# A minibinder for a Parcubacteria host attachment protein

A phenylalanine at the start of a short helix is the most distinctive residue of this site, an aromatic ring among largely polar and charged neighbours. It belongs to our target, a host attachment protein from the Parcubacteria group, of which the sequence here may be a single domain.

Target sequence: MKISKNLPQFNEEKVLLVVTGRQEADFFRAGDGEIEKIAGFKIEKPLHDDRKGRVTRRGHGQIFASGAAYEEHKEKIMQDFRREFRKTLKIVLVDFMPDKLYVYAPPYLTNEVTALFSKRAALTIKKIVKGNFYGRHPFEILEKIRVQK

Starting binder, 71 residues: QADAEEFRAEFEESMAALERLRDSMSLEDEREFVQSVLRRLARRYGDEPAFAEFARRIRRLLAEVEALLRQ

A model of the two together, with the target as the first chain:
Amino acid sequence: MKISKNLPQFNEEKVLLVVTGRQEADFFRAGDGEIEKIAGFKIEKPLHDDRKGRVTRRGHGQIFASGAAYEEHKEKIMQDFRREFRKTLKIVLVDFMPDKLYVYAPPYLTNEVTALFSKRAALTIKKIVKGNFYGRHPFEILEKIRVQK
Amino acid sequence: QADAEEFRAEFEESMAALERLRDSMSLEDEREFVQSVLRRLARRYGDEPAFAEFARRIRRLLAEVEALLRQ
């Protein structure tokens, strides 16, 4: 889509914008007055019973794993997120070497997301915007990095 | 409680962004922006008690933009 004229146009630049939420990410290419989504993923939350712990038939009144099963579930979601992020980023960078990188992530995830970039890619990061901007309109995303004189 | 506060803040941020950007946007871009706000908030906060009220406000705004596009 065409970038509105009062937003960064990135003339003669190759820009990658990586917008993460809690379990999802969108990857945007921008340059020469245009922005488009080029990749994305979303880790679907299992709809299955959250009682993954053991209930023994020997009369244990204890459901050991309800807390532990929950923490294991969260850990698996984060592992899946890291795997999909690295895979998607690798695909994006095959034919698109950005001059500038902008990263958007919730405050509690910024370190985790930043660590997923290679050292070389991380050196191109121009700004890290704290917040959950996943699913926001591209103009709202671009406004957050607009430089005021 | 935290979800309701997050919802309200996210709605207000997007509406404030619209106010800052609308003079530089075409009416078609404004429509798409408003549609994207409604779609996102419905997906993320559709179960919040206050969602129906904010959705009606966004749909009214969308209807106003669409009426201007027909002129």
């Amino acid at each position: 889509m065409k970038i509105s004229k009062n937003l960064p146009q990135f003339n003669e630049e190759k820009v990658l914008l990586v917008v993460t939420g809690r379990q999802e990410a969108d990857f945007f290419r921008a340059g020469d007055g245009e922005i488009e989504k080029i990749a994305g993923f979303k880790i679907e939350k299992p709809l299955h019973d959250d009682r993954k712990g053991r209930v023994t038939r020997r009369g244990h009144g204890q459901i050991f794993a309800s807390g532990a099963a929950y923490e294991e579930h969260k850990e698996k979601i984060m592992q899946d997120f890291r795997r999909e992020f690295r895979k998607t980023l690798k695909i994006v960078l095959v034919d698109f070497m950005p001059d500038k990188l902008y990263v958007y992530a919730p405050p509690y995830l910024t370190n985790e997301v930043t660590a997923l970039f290679s050292k070389r890619a991380a050196l191109t990061i121009k700004k890290i915007v704290k917040g959950n901007f996943y699913g926001r309109h591209p103009f709202e995303i671009l406004e957050k990095i607009r430089v005021q004189k | 409680q935290a979800d309701a506060e997050e919802f309200r803040a996210e709605f207000e941020e997007s509406m404030a962004a619209l106010e800052r950007l609308r003079d530089s946007m075409s009416l078609e871009d404004e429509r798409e922006f408003v549609q994207s706000v409604l779609r996102r908030l419905a997906r993320r906060y559709g179960d919040e008690p206050a969602f129906a009220e904010f959705a009606r406000r966004i749909r009214r705004l969308l209807a106003e933009v669409e009426a201007l596009l027909r002129q």

All structures and binding outcomes below come from computation, and none has been measured.

That phenylalanine is Phe139. The target's Glu140 and Glu143 follow it in the helix, and a loop carrying Tyr134, Gly135, Arg136 and His137 precedes it. Ser4, Asn6 and Leu7, near the target's N-terminus, border the site. The binder faces this surface with its first two helices and the loop between them. Every mutation is in the binder, and each variant is built from the best design so far and compared with it.

## Helix 2 and the connecting loop

The first variant combines D29L and R43Q, and it comes out behind in the prediction. Leu29 rests against the target's Phe139, as Asp29 did, while Gln43 removes a positive charge from beside the target's Lys42. Elsewhere, the binder's Arg44 gains a hydrogen bond to the target's Tyr134 backbone, but its Leu21 loses contact with Glu143. That loss may contribute, though neither mutation can be blamed individually.

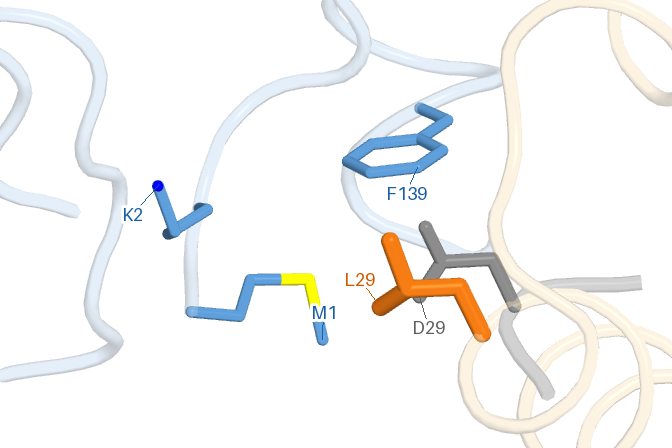
D29L near the target's Met1, Lys2 and Phe139, with the old side chain in gray, the new one in orange and target residues in blue. Dashes in these pictures mark polar contacts in a single prediction; the description keeps to bonds found in a majority of the models.

With R40E and R43S, predicted affinity is about unchanged. The binder's Arg40 lay against Gly135 and Arg136, forming a salt bridge with Glu140 while bringing its own positive charge close to Arg136. Glu40 only grazes the loop, Ser43 has no lasting contact, and the binder's Glu10 loses its salt bridge to Arg136. Reduced repulsion may offset the lost attractions. The starting design stays.

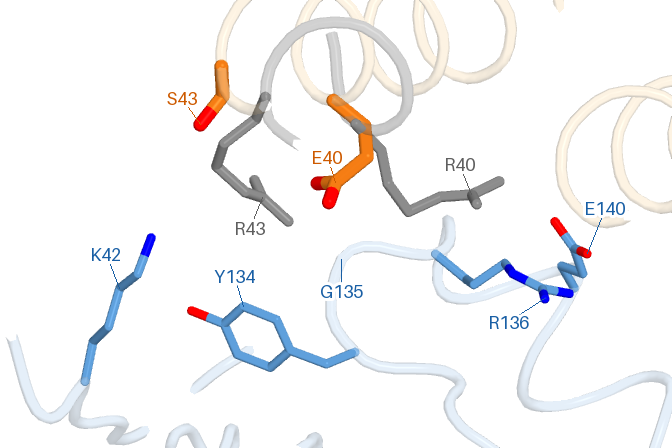
R40E and R43S with the target's Lys42, Tyr134, Gly135, Arg136 and Glu140.

M25A, on its own, gives a far poorer predicted binder. Met25 reaches from the binder's connecting loop to the target's Phe139, and with alanine there the complex cannot be modelled reliably. A long, flexible, nonpolar side chain fits well against an aromatic ring, and a lone methyl group is probably too short to cover it.

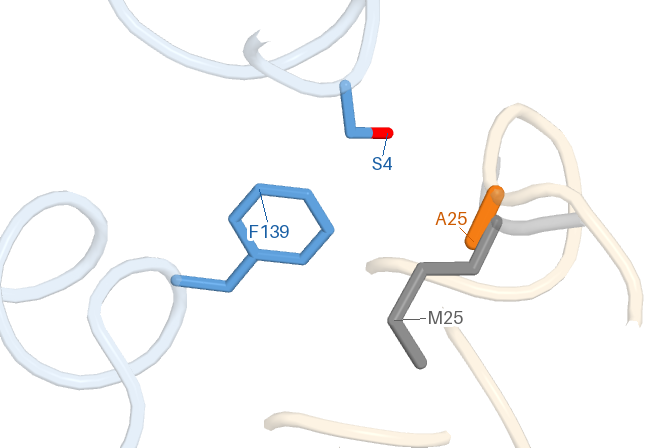
M25A beside the target's Ser4 and Phe139.

Predicted affinity decreases sharply with F33Q. The binder's Phe33 sat against the target's His137 and Glu140, whereas the glutamine variant has no dependable placement. The broad, rigid ring likely supplies a close fit that a flexible, polar amide cannot reproduce.

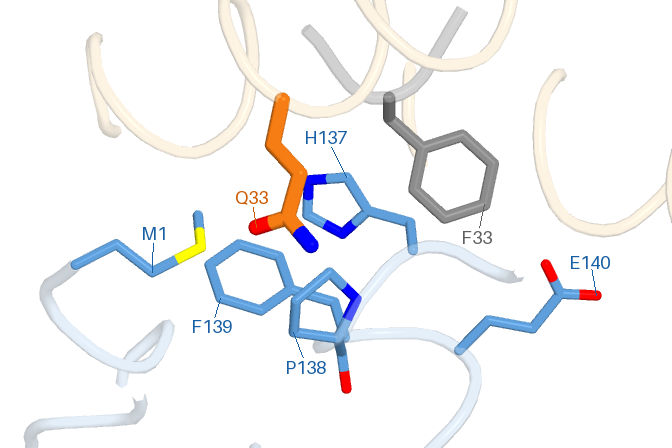
F33Q, laid onto the earlier design's pose, with the target's His137, Pro138, Phe139 and Glu140.

## The polar rim

S14T comes out about level in the prediction and is not kept. Threonine preserves the serine's hydrogen bond to the target's Glu140 and adds some close contact with it, while the binder's Glu10 no longer lies snugly against Arg136. Either small hydroxyl side chain seems to serve.

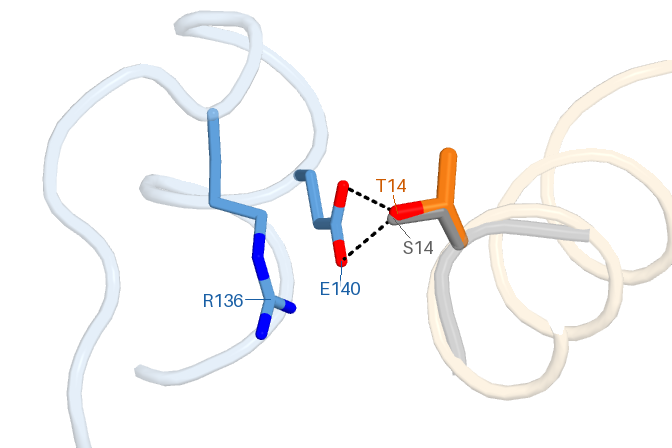
S14T next to the target's Arg136 and Glu140.

The variant carrying R20A, E32A, R40Q and R44L falls far behind in the prediction. The mutations remove the side chains behind the binder's Arg20 salt bridge to Glu143, its Glu32 hydrogen bond to His137 and its Arg40 salt bridge to Glu140. Arg44 had only brushed Asn132 and Tyr134. No trustworthy complex emerges, and although the combined loss of polar partners is a plausible cause, their shares cannot be separated.

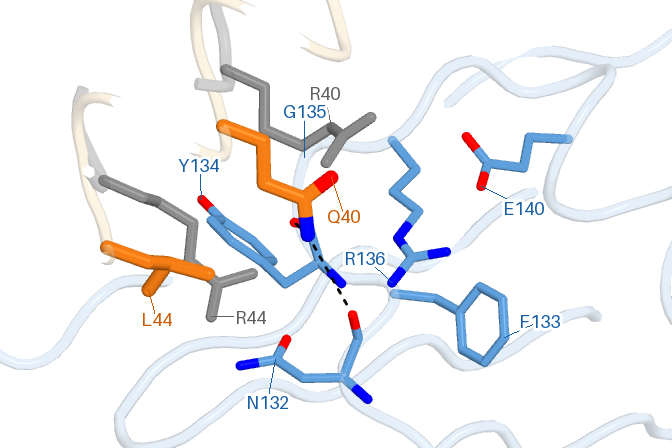
R40Q and R44L along the target's Asn132 to Arg136 stretch and Glu140.

## The end of helix 1

S24G makes a better predicted binder and becomes the best design so far. Ser24 touched the target's Asn6 and hydrogen-bonded to Ser4 through both side chain and backbone. Glycine keeps only the backbone bond, but the binder's Leu21 gains a backbone hydrogen bond to Asn6. Removing the side chain may let the helix end settle closer to the target's N-terminal segment.

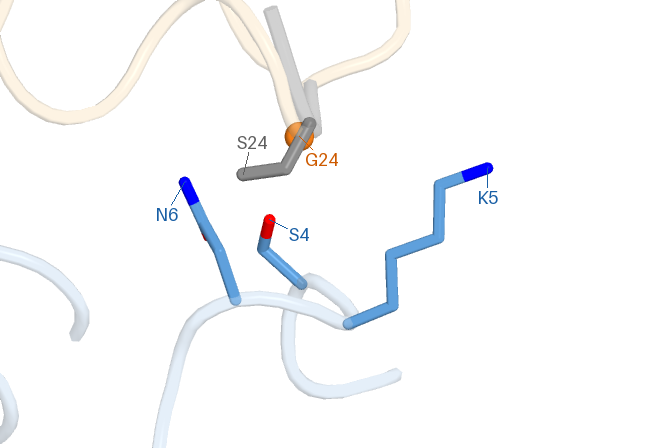
S24G facing the target's Ser4, Lys5 and Asn6.

Together, R20I, L21M, M25A and R40Q decrease predicted affinity greatly. The binder shifts on the target. Ile20 touches Glu143 and Arg146 but cannot form the old salt bridge, and Gln40 gives up the one to Glu140 while bonding to the Tyr134 backbone. Met21 still meets Phe139 but no longer Leu7 or Glu143, and neither Ala25 nor the binder's Asp29 lies against Phe139. M25A was already very damaging alone, so the other mutations are hard to judge.

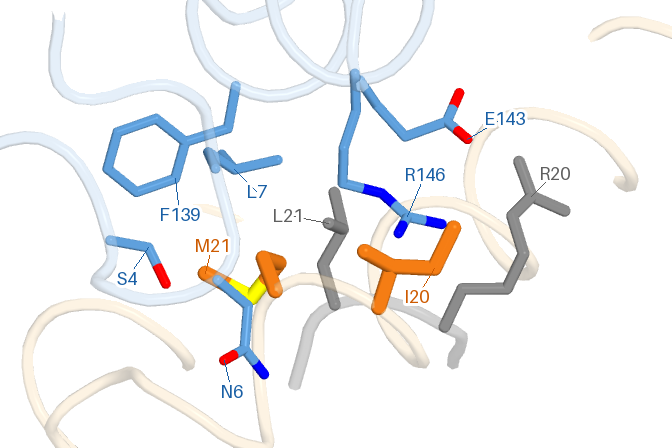
L21M and R20I among the target's Ser4, Asn6, Leu7, Phe139, Glu143 and Arg146.

Pairing L21W with R40S yields a much poorer predicted binder. The binder's Leu21 fitted among the target's Leu7, Phe139 and Glu143, and Arg40 paired with Glu140. The variant's position is too uncertain to read new contacts from. Tryptophan may be too bulky for the space, but the accompanying mutation leaves that unproven.

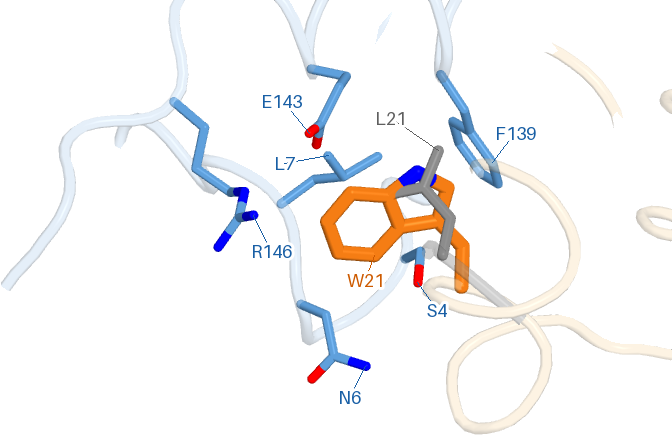
L21W with the target's Asn6, Leu7, Phe139 and Glu143.

L21K alone also comes out far behind in the prediction, with no reliable binding arrangement. Lysine might seem a natural partner for the target's Glu143, but the leucine it replaces also touches Leu7 and Phe139. Placing a charge between those nonpolar side chains probably costs more than any salt bridge could repay.

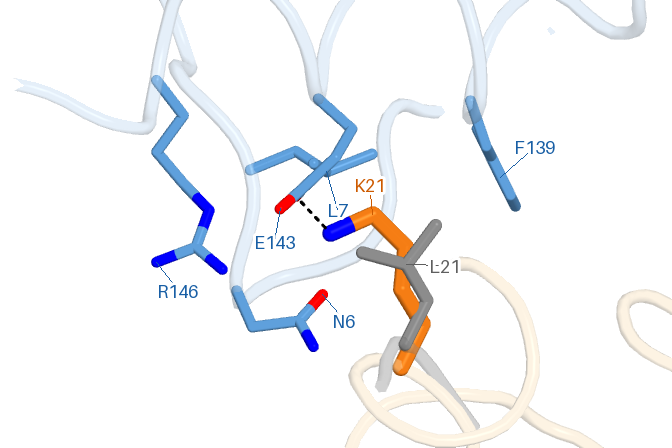
L21K with the target's Asn6, Leu7, Phe139 and Glu143.

Under G24A and R40T, predicted affinity decreases steeply. Ala24 keeps the backbone bond to the target's Ser4 and presses its methyl group against Asn6. Thr40 only skims Tyr134, Gly135 and Arg136, without arginine's salt bridge to Glu140. Crowding at Asn6 and the lost charge pair could both matter, though these modest changes do not clearly explain so large a drop.

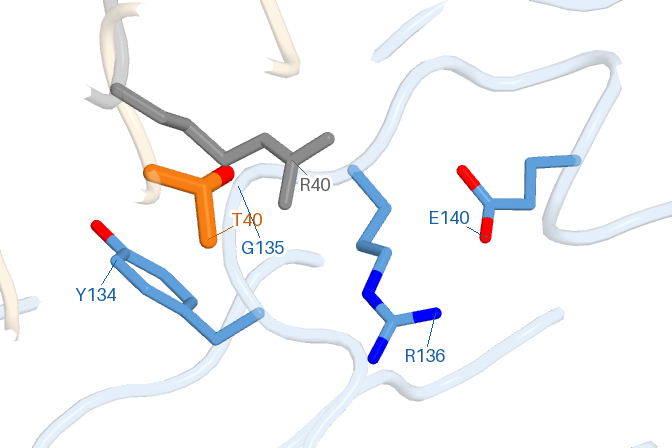
R40T opposite the target's Tyr134, Gly135, Arg136 and Glu140.

## Along the Tyr134 to His137 loop

E32S with L69I comes out ahead in the prediction, and both mutations are carried forward. In the best design so far, Glu32 had only glancing contact with the target's Met1 and His137, whereas Ser32 hydrogen-bonds to His137. A short side chain may hold that bond more steadily. Position 69, in helix 3, has no lasting target contact with either residue, but an indirect contribution cannot be excluded.

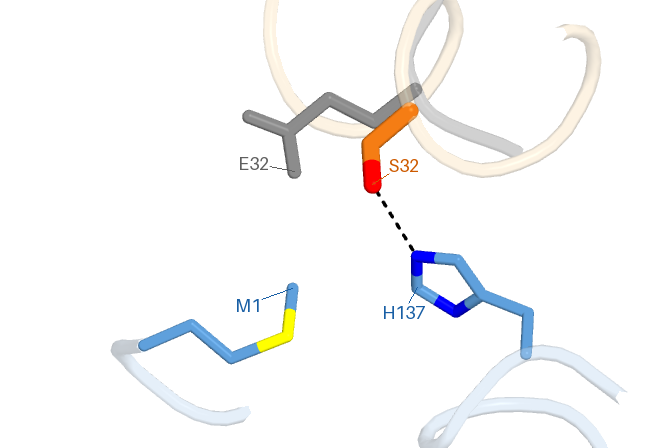
E32S near the target's Met1 and His137.

S36A and R40T leave predicted affinity roughly where it was, so this variant is set aside. Ala36 sits against the target's His137 as the serine did. Thr40 hydrogen-bonds to the Gly135 backbone and removes the positive charge near Arg136. The binder's Arg43 now leans on Tyr134, and its Arg44 bonds to Asn132. Additional contacts do not necessarily bring a predicted gain.

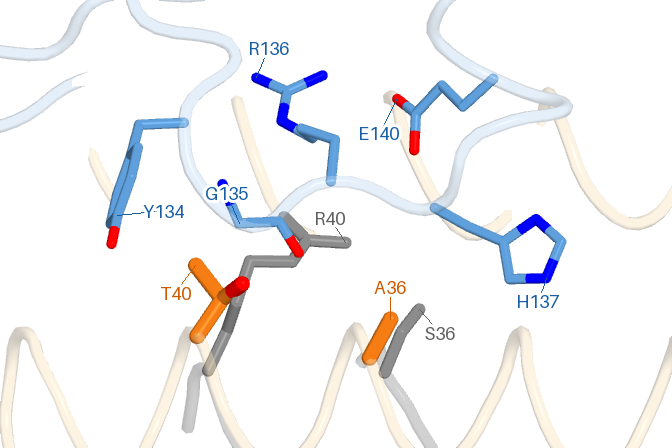
R40T and S36A with the target's Tyr134, Gly135, Arg136, His137 and Glu140.

When A16G and E30Q accompany S36A and R40T, predicted affinity increases, and all four enter the best design so far. Ala36 and Thr40 make the same contacts as in the previous variant. The binder's Arg43 both leans on Tyr134 and bonds to its backbone, and Glu10 regains its salt bridge to Arg136. Positions 16 and 30 make no steady target contact before or after, yet they alone distinguish this variant from the previous one. One or both may adjust how the helices sit, but the contacts do not show how.

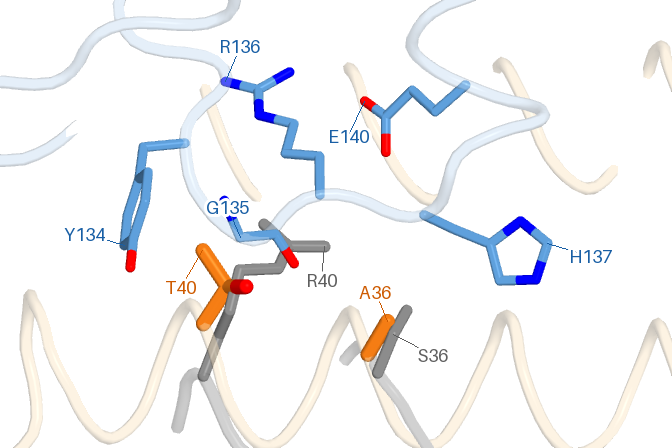
R40T and S36A in this variant, with the target's Tyr134 to His137 loop and Glu140.

The combination of E10K, M25V, T40R and R43Q is a far poorer predicted binder. Lys10 still touches the target's Arg136 but cannot form a salt bridge with it. Arg40 puts positive charge beside that same residue and loses the bond to Gly135, while Gln43 lets go of Tyr134. The binder's Arg44 also loses its snug contact with Asn132 and nears the target's Arg22. Val25 still reaches Phe139. Electrostatic repulsion and a looser hold on the loop are likely contributors.

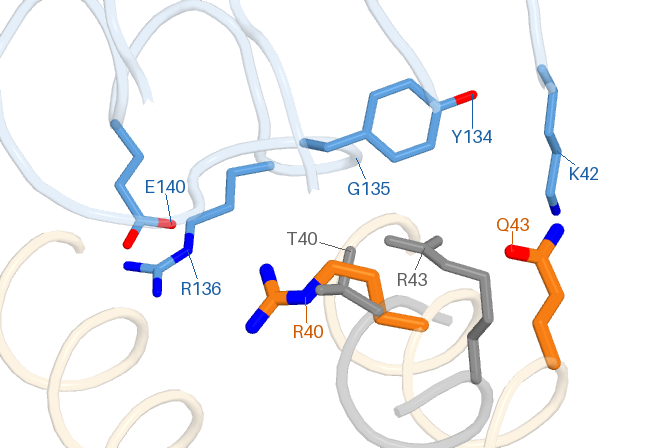
T40R and R43Q with the target's Lys42, Tyr134, Gly135, Arg136 and Glu140.

## Around Asn6 and Phe139

G24I comes out behind in the prediction. Isoleucine retains the backbone bond to the target's Ser4 and adds contact with Ser4 and Asn6, but the binder's Leu21 loses its backbone bond to Asn6. This mirrors S24G and suggests that a side chain here interferes with the backbone's fit. Size cannot be the whole story, since the alanine variant, which also carried R40T, fared worse in the prediction.

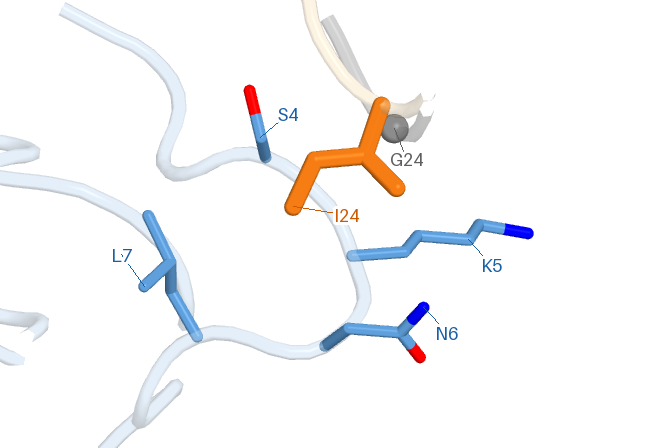
G24I against the target's Ser4, Lys5, Asn6 and Leu7.

Predicted affinity decreases greatly with E10I, L21I, S32P and F33Y, and the complex cannot be placed with confidence. Ile10 lacks the charge that paired with the target's Arg136, and Ile21 changes the shape presented to Leu7 and Phe139. Pro32 cannot make serine's bond to His137 and may distort helix 2, while Tyr33 adds a hydroxyl to a closely fitted ring. Any of these could contribute.

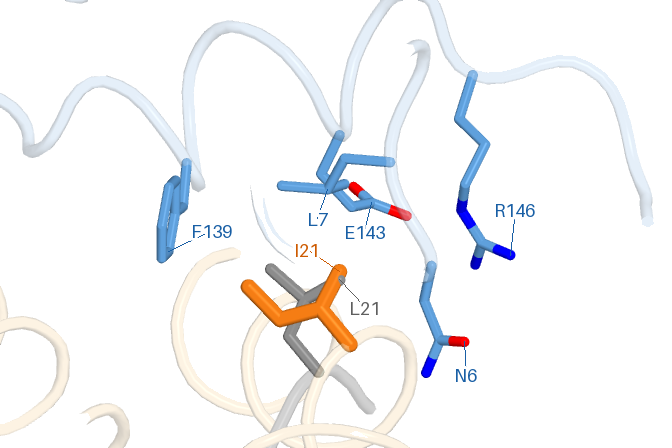
L21I with the target's Asn6, Leu7, Phe139, Glu143 and Arg146.

## The whole interface

The best design overall carries A16G, S24G, E30Q, E32S, S36A, R40T and L69I. It is a far better predicted binder than the starting design, and its interface is modelled with confidence.

Final sequence: QADAEEFRAEFEESMGALERLRDGMSLEDQRSFVQAVLRTLARRYGDEPAFAEFARRIRRLLAEVEALIRQ

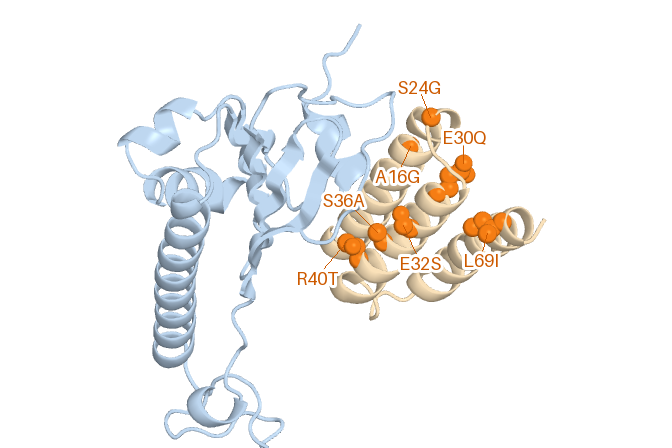
The final complex, with the target in pale blue, the binder in pale orange and side chains that differ from the start as orange spheres.

The predictions favor a nonpolar centre on the binder: Leu21 among the target's Leu7, Phe139 and Glu143, Met25 against Phe139, and Phe33 against His137 and Glu140. They also favor glycine at position 24, where backbone hydrogen bonds tie the end of helix 1 to the target's Ser4 and Asn6.

Around that centre, the favored design matches charges, with Glu10 and Glu13 facing the target's Arg136 and Arg20 facing Glu143. Small hydroxyl side chains at binder positions 14, 32 and 40 bond to Glu140, His137 and the Gly135 backbone, respectively, while Arg43 and Arg44 hold Tyr134 and Asn132. Most of these outer positions changed only in combination, so their individual worth is less certain.

The clearest things to avoid, according to the predictions, are a charge at position 21, a very short side chain at 25, a polar replacement for the ring at 33 and bulk at 24. More tentatively, avoid adding positive charge near the target's Arg136.